Designing a minibinder for an EGF-like domain-containing protein

The target was an EGF-like domain-containing protein from Tylenchina, possibly just one domain of it.

Target sequence: MPDYKNSCVCKERYEGLNCAHFLTNWLIENKKMEPNLAGCYTCPSGRPIRAIDVRNHYFIPNFTLTNDPGKKECFIYCKNNDNGREHVYYGTKNLCSAGTGLYPDATKYEYYI

Starting binder sequence: QDLQEDLARIVRQNPSFSKEFRAVAENGSPEQRAAFKRKYTPLFRKHLAKHPETADLSDEEFARRIFFQ

Co-folded model of the target and the binder:
């Protein structure tokens, strides 16, 4: 079962859906990212909490942007262009494997493989 | 047909969704989030029935993966 829980020891809730915090906690707990990633605003436990920081400082430097990930699991950054709200998760176009869901209100997607 | 395209269509067909989703996701109590999930899970589940990735999920898991914790 993919881990959707916010298991961060800081117990803080950030940015409405807390999407970046869920994703980066999963990344750090699974040794996919180090705490205190440079350039990110973080919780007291070193987990980035802003979707834009995760995109700019984790997705872009480490993965390749594509318009078509097919069925591959990847990192997804999405946004609602009408209200500017941003969301991040790991999974496929059709399934969130880590993070707080697919964000059905999104109007723009970026895929990082 | 990608699930993301179907999500976009459902949202367009349900004009109140974006305002309700944002309000509940950003500032909703656990009870308000649960009420949102009860309201929208059957609707989304019906329109996403063709997608095997969600077909076997419980309503709780479906709502968690599509909407929020």
């Amino acid at each position: 079962m993919p881990d959707y829980k916010n298991s961060c020891v800081c117990k803080e809730r950030y940015e409405g859906l807390n999407c970046a915090h869920f994703l980066t906690n999963w990344l750090i707990e699974n040794k996919k990212m180090e705490p205190n990633l440079a350039g990110c605003y973080t919780c007291p436990s070193g987990r980035p909490i802003r979707a834009i920081d995760v995109r700019n400082h984790y997705f872009i430097p480490n993965f390749t942007l594509t318009n078509d990930p097919g069925k591959k699991e990847c990192f997804i950054y999405c946004k609602n262009n009408d209200n500017g709200r941003e969301h991040v998760y790991y999974g496929t176009k059709n399934l969130c494997s880590a993070g707080t869901g697919l964000y059905p209100d999104a109007t723009k997607y970026e895929y990082y493989i | 047909q990608d699930l993301q395209e179907d999500l976009a269509r459902i949202v367009r067909q349900n004009p109140s969704f974006s305002k309700e989703f944002r309000a509940v996701a950003e500032n909703g109590s656990p009870e308000q989030r649960a009420a949102f999930k009860r309201k929208y899970t059957p609707l989304f589940r019906k329109h996403l029935a063709k997608h095997p990735e969600t077909a076997d999920l419980s309503d709780e898991e479906f709502a968690r993966r599509i909407f929020f914790q």

Every structure here was computed, and every verdict on binding came from a prediction about the interface rather than a measurement.

Once Q was changed to A at binder position 4 and E to D at position 61, the binder was predicted to grip the target more loosely than its parent, the starting design. These changes shortened side chains in the first and fourth helices. Neither design had a reliable placement on the target, so no contacts could explain the drop. The parent stayed.

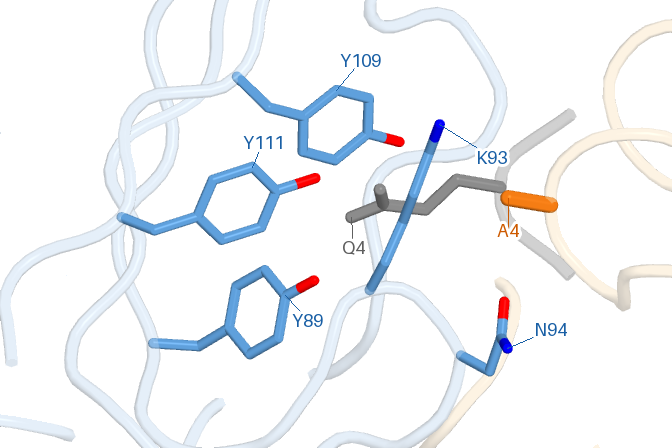
Q to A at position 4 near target Y89, K93 and Y111, with the old side chain in gray, the new one in orange and target residues in blue. Each close-up shows one of several predicted models, with close polar atoms joined by dashes; the text follows the consensus of the predictions, so the two can differ.

Changing Q to E at position 4 yielded a binder predicted to hold the target less firmly. The side chain kept its size but traded an amide for a negative charge. Again the binding position was uncertain before and after, leaving the cause open, and the change was dropped.

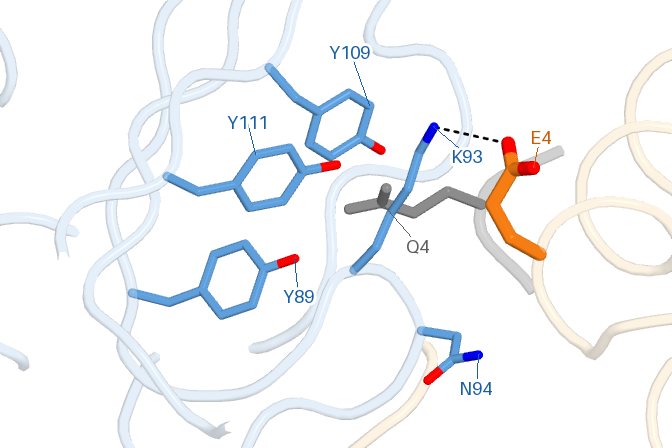
Q to E at position 4, with target Y89, K93, Y109 and Y111.

In the variant with R to N at position 22, predicted recognition of the target was better. The binder now settled into a definite pose, with N22, in its second helix, lying against target R85 and hydrogen bonding to R85 and D105. An amide can both accept and donate hydrogen bonds, which suits oppositely charged neighbors, whereas the old arginine may have been repelled by R85. This variant became the parent.

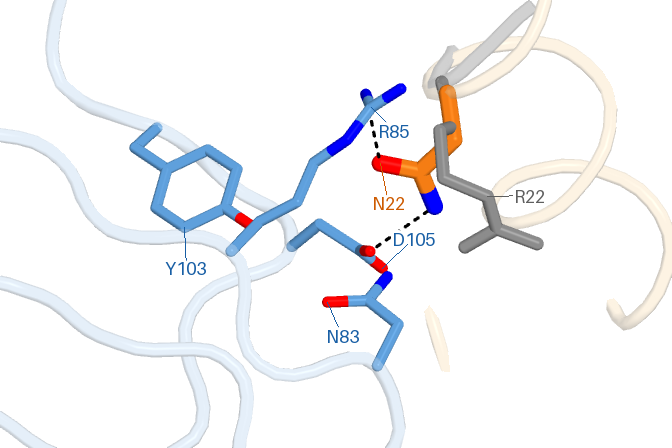
R to N at position 22, with target N83, R85 and D105.

Relative to that parent, V to D at position 11, A to L at 25 and E to L at 26 made the predicted interaction far weaker. V11 had rested on target P104, A25 had touched L17, and E26 had formed a salt bridge with R85. The variant had no dependable pose. A charge beside the proline, crowding at L17 or the missing salt bridge could each have contributed. None of the changes was kept.

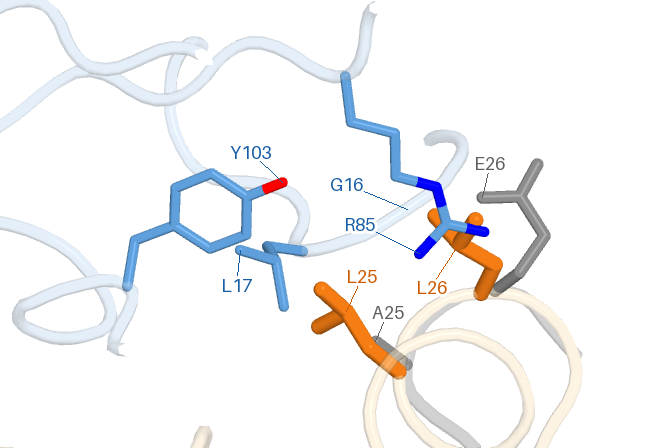
E to L at 26 and A to L at 25, laid onto the parent's pose, with target G16, L17 and R85.

With E to A at position 26, R to Y at 65 and Q to N at 69, the binder was expected to grip the target much more tightly. In the fourth helix, Y65 kept the arginine's backbone hydrogen bond with target L102. It left L95, spread over M1, P2, C96 and L102, and hydrogen bonded to the backbone of C96. A26 lay against target G16 with no salt bridge to R85, so that bridge was evidently dispensable here, and N69 only grazed the target's F22.

Elsewhere, binder Q4 gained a hydrogen bond to target Y89 and a backbone pairing with K93, while a few other contacts faded. No single change could be credited, and all three were carried forward.

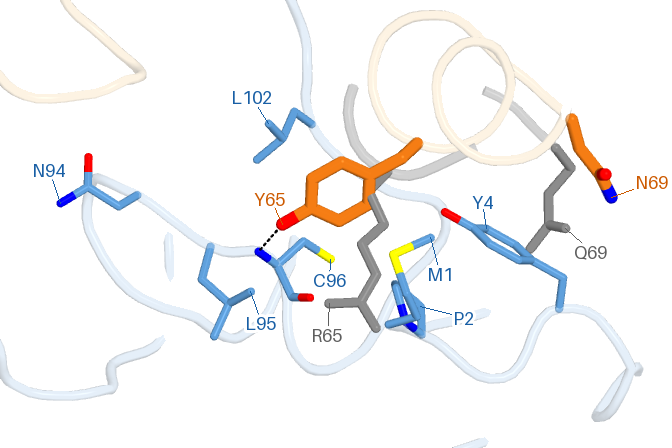
R to Y at 65 and Q to N at 69, with target M1, P2, L95, C96 and L102.

Changing L to T at position 3 and Y to Q at 65 yielded a binder predicted to grip more firmly than that parent. At the start of the first helix, T3 gave up the leucine's contact with target L102, but kept its backbone hydrogen bond to N94 and added one from its hydroxyl. Q65 lay along target L95 and C96 and preserved the hydrogen bonds to the backbones of C96 and L102, which suggested that these mattered more than the aromatic ring. Binder A25 and F68 also came against target L17. The pair was adopted as the new parent.

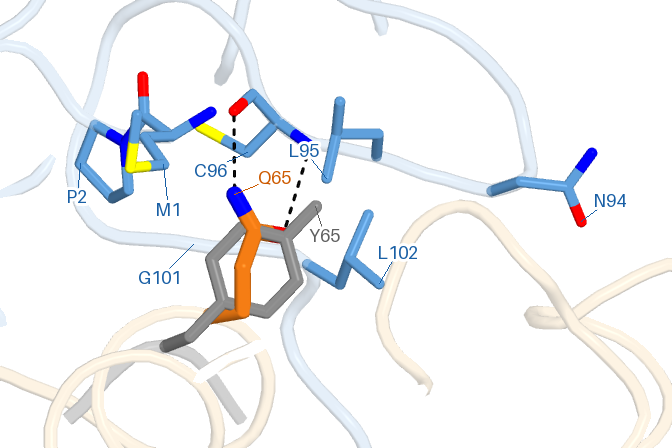
Y to Q at position 65, with target L95, C96 and L102.

In the variant with S to P at position 18 and N to D at 22, predicted recognition was poorer. S18, in the second helix, had hydrogen bonded to target D105, which proline could only lean on. D22 made a salt bridge with target R85 but lost the asparagine's bond to D105. Removing hydrogen bond donors and putting a negative charge near that aspartate may have outweighed the new bridge. The parent stayed.

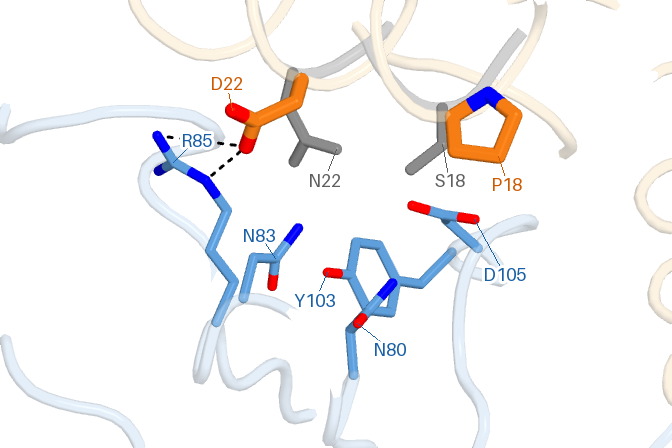
N to D at 22 and S to P at 18, with target R85 and D105.

Changing S to T at position 18 and I to T at 66 made the predicted interaction far weaker than the parent's. T18 still hydrogen bonded to target D105, and T66, like the isoleucine, only brushed L102, Y103 and P104. These local contacts did not explain so large a drop. A clue lay farther off, where binder Q4 lost its hydrogen bonds to target Y89 and the K93 backbone, perhaps through a change in how the helices sat. Both changes were discarded.

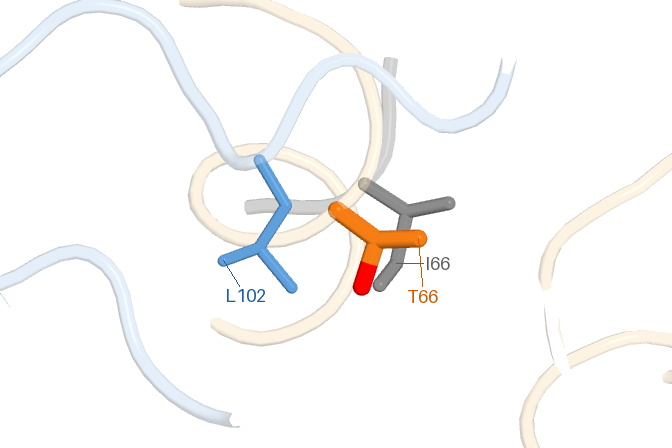
I to T at position 66, with target L102.

Once R was changed to L at position 33, the binder was predicted to grip more loosely. R33, in the third helix, had sat close to the like-charged target R13, and L33 made no lasting contact with the target. Removing that apparent repulsion might have been expected to help, so the contacts did not account for the result. The arginine was retained.

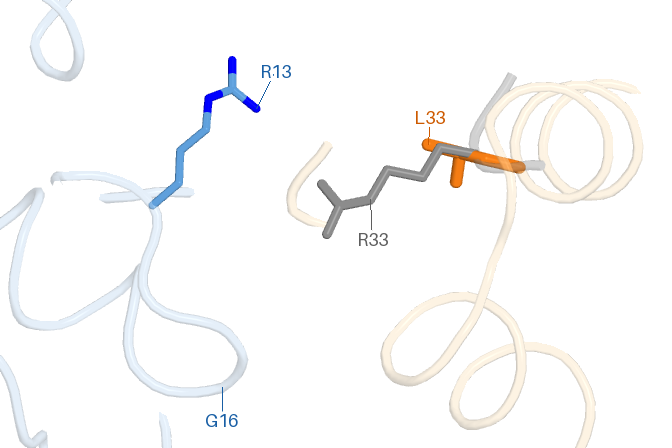
R to L at position 33, with target R13 and G16.

Changing Q to F at position 4 yielded a binder with a much less firm predicted grip. The glutamine had nestled against target K93, Y109 and Y111, hydrogen bonding to Y89, Y111 and the K93 backbone. Phenylalanine touched K93, L102 and Y109 but made none of those bonds, and binder F21 lost contact with target L17. Although lined with aromatic rings, this site seemed to call for a polar partner for the tyrosine hydroxyls. Since glutamate had also fared worse, the neutral amide looked especially well suited. Q4 stayed.

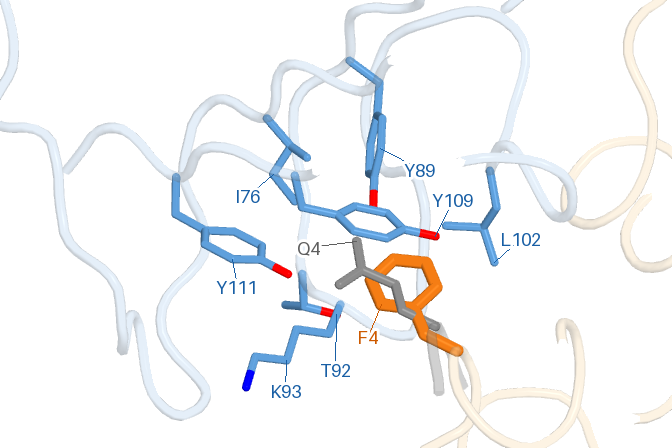
Q to F at position 4, with target Y89, K93, L102, Y109 and Y111.

In the variant with D to E at position 2, F to H at 21 and R to E at 33, modelled recognition was poorer. Binder D2 had formed a salt bridge with target K93; E2 still touched that lysine but hydrogen bonded to N94 instead. F21 had covered target L17, Y103, P104 and D105, while H21 offered only a hydrogen bond to D105. E33 found no stable partner, despite its charge being opposite to that of target R13. The binder shifted, and its N22 let go of D105. Lost nonpolar contact at 21 was one plausible cause, and the variant was set aside.

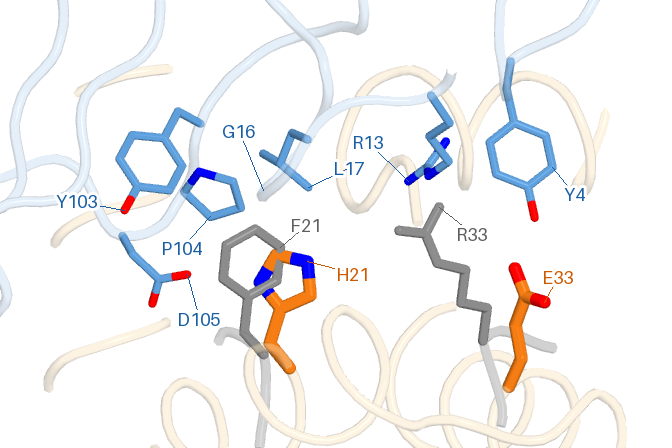
F to H at 21 and R to E at 33, with target R13, L17, Y103, P104 and D105.

Relative to the parent, F to Y at position 17, R to K at 33 and Q to E at 65 made the predicted interaction far weaker. No reliable pose remained. Binder F17 had rested on target P104, and Q65 had hydrogen bonded to the C96 backbone. Glutamate cannot normally donate such a bond, which may have mattered, but the added hydroxyl at 17 or the lysine could also have been responsible. None was kept.

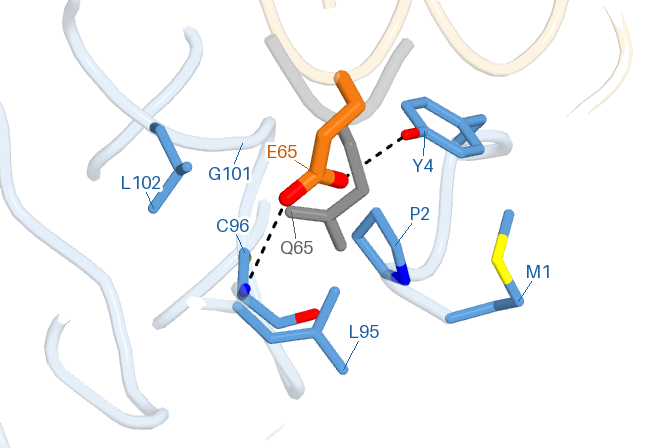
Q to E at position 65, with target L95, C96 and L102.

With T to L at position 3, Q to A at 4 and F to D at 21, the binder was expected to grip far more loosely, and it could no longer be placed with confidence. The changes removed the groups that had hydrogen bonded to target N94, Y89 and Y111, and put a negative charge beside L17, P104 and the acidic D105. Leucine at 3 had been compatible with a definite pose earlier, making the other two the likelier causes. The parent stayed.

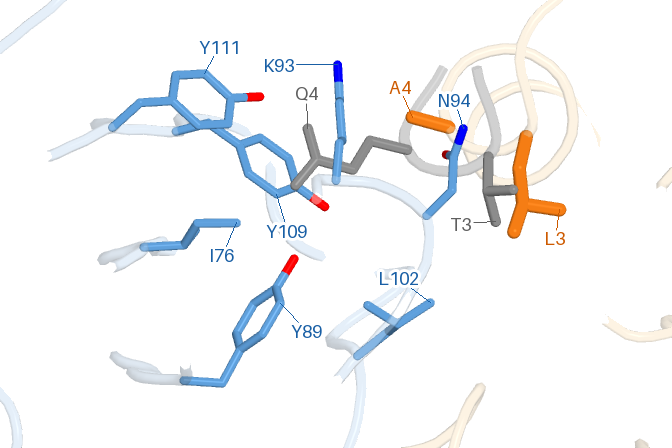
Q to A at 4 and T to L at 3, with target Y89, K93, N94 and Y111.

Changing V to S at position 11, N to T at 22 and T to K at 54 yielded a binder predicted to hold less firmly. S11 and K54 turned marginal contacts into hydrogen bonds with the target backbone, at P104 and N94 respectively. However, T22 bonded to target N83 in place of R85 and D105, and binder F21 slipped off target L17. The new bonds apparently did not make up for the losses, and the variant was dropped.

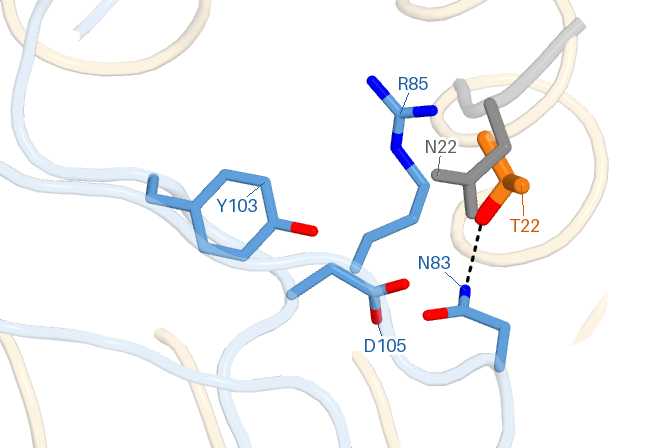
N to T at position 22, with target N83, R85 and D105.

In the variant with F to Y at position 21, N to F at 22 and Q to R at 65, predicted recognition was much poorer. Y21 kept target Y103 and P104 but lost L17 and D105. F22 lay against target G16 and R85 without the asparagine's hydrogen bonds, and R65 kept the backbone pairing with L102 but not the bond to C96. Binder Q4 also came away from its bonds with target Y89 and K93. With losses so widespread, no one change could be blamed, and none was adopted.

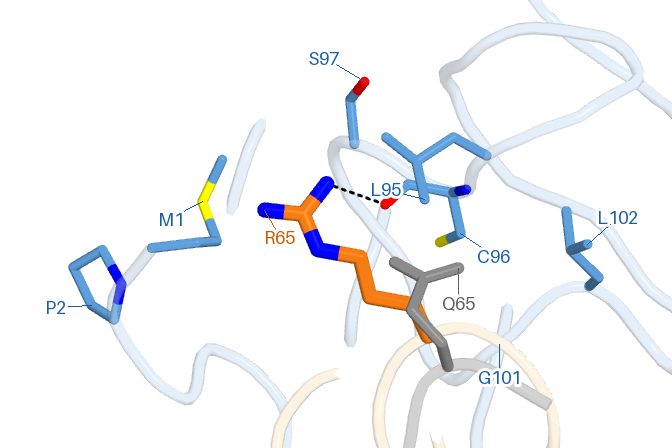
Q to R at position 65, with target L95, C96 and L102.

Changing Q to Y at position 4, F to M at 21 and Q to M at 65 made the predicted interaction far weaker than the parent's, leaving no trustworthy pose. Tyrosine may have been too bulky for the site between target Y89 and Y111. Methionine offered neither a flat ring for the patch around P104 nor an amide for the C96 backbone. The effects could not be separated, and the parent stayed.

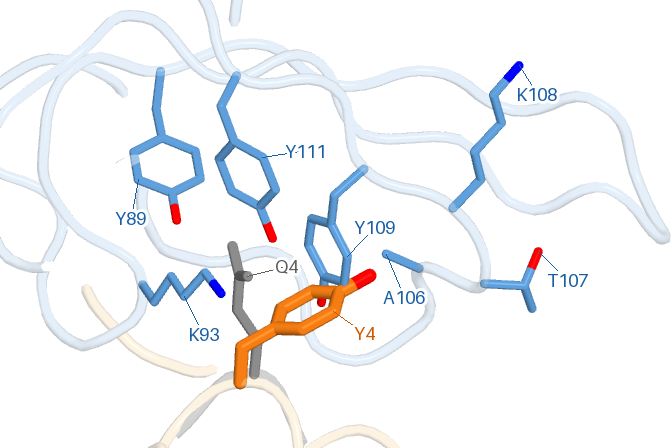
Q to Y at position 4, laid onto the parent's pose, with target Y89, K93, Y109 and Y111.

Once V was changed to F at position 11, the binder was predicted to grip much more loosely. The valine, in the first helix, had only skimmed target P104 and D105, and the ring pressed against both. Meanwhile binder F17 lost contact with target P104, F21 with L17, and Q4 its close fit against Y111. The ring seemed to displace neighbors that were already well seated, and the change was rejected.

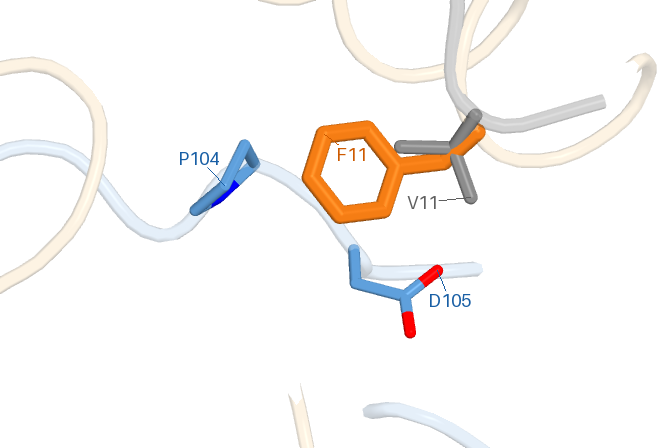
V to F at position 11, with target P104 and D105.

The best design overall was therefore the one with T3, N22, A26, Q65 and N69. It had a confidently modelled interface and was predicted to bind far better than the starting design.

Best binder sequence: QDTQEDLARIVRQNPSFSKEFNAVAANGSPEQRAAFKRKYTPLFRKHLAKHPETADLSDEEFARQIFFN

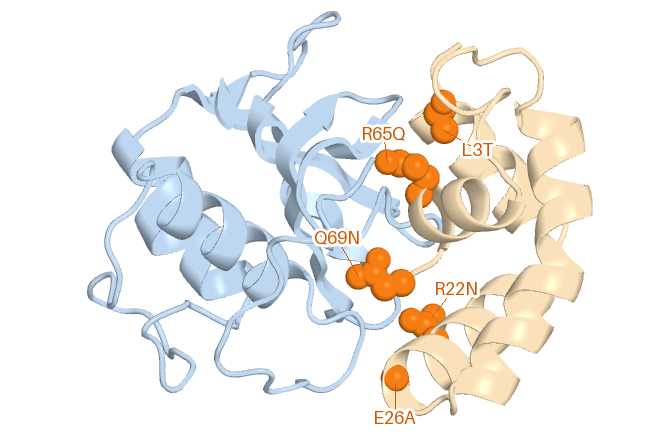
The whole final complex, with the target in pale blue, the binder in pale orange and side chains that differ from the start as orange spheres.

For this target, the predictions favored neutral hydrogen-bonding side chains around a nonpolar patch. The clearest cases, each tested alone, were glutamine at binder position 4, facing target Y89, K93 and Y111, and asparagine at 22, bridging R85 and D105. The favored design also matched binder D2 with target K93, T3 with N94, S18 with D105, and Q65 with the backbone around C96 and L102, though these positions were only changed alongside others. Its nonpolar contact came from binder L7, F17, F21, A25 and F68, spread over target L17 and L102 to P104, with F21 reaching across both areas.

The predictions disfavored an aromatic ring or an acid at position 4, a bulky ring at 11, and leucine in place of R33, despite that arginine's like-charged neighbor. Every variant that replaced F21 or N22 also fared worse, although always with other changes present. New contacts were generally a poor trade when they came at the cost of the hydrogen bonds at 4 and 22 or the fit of F21.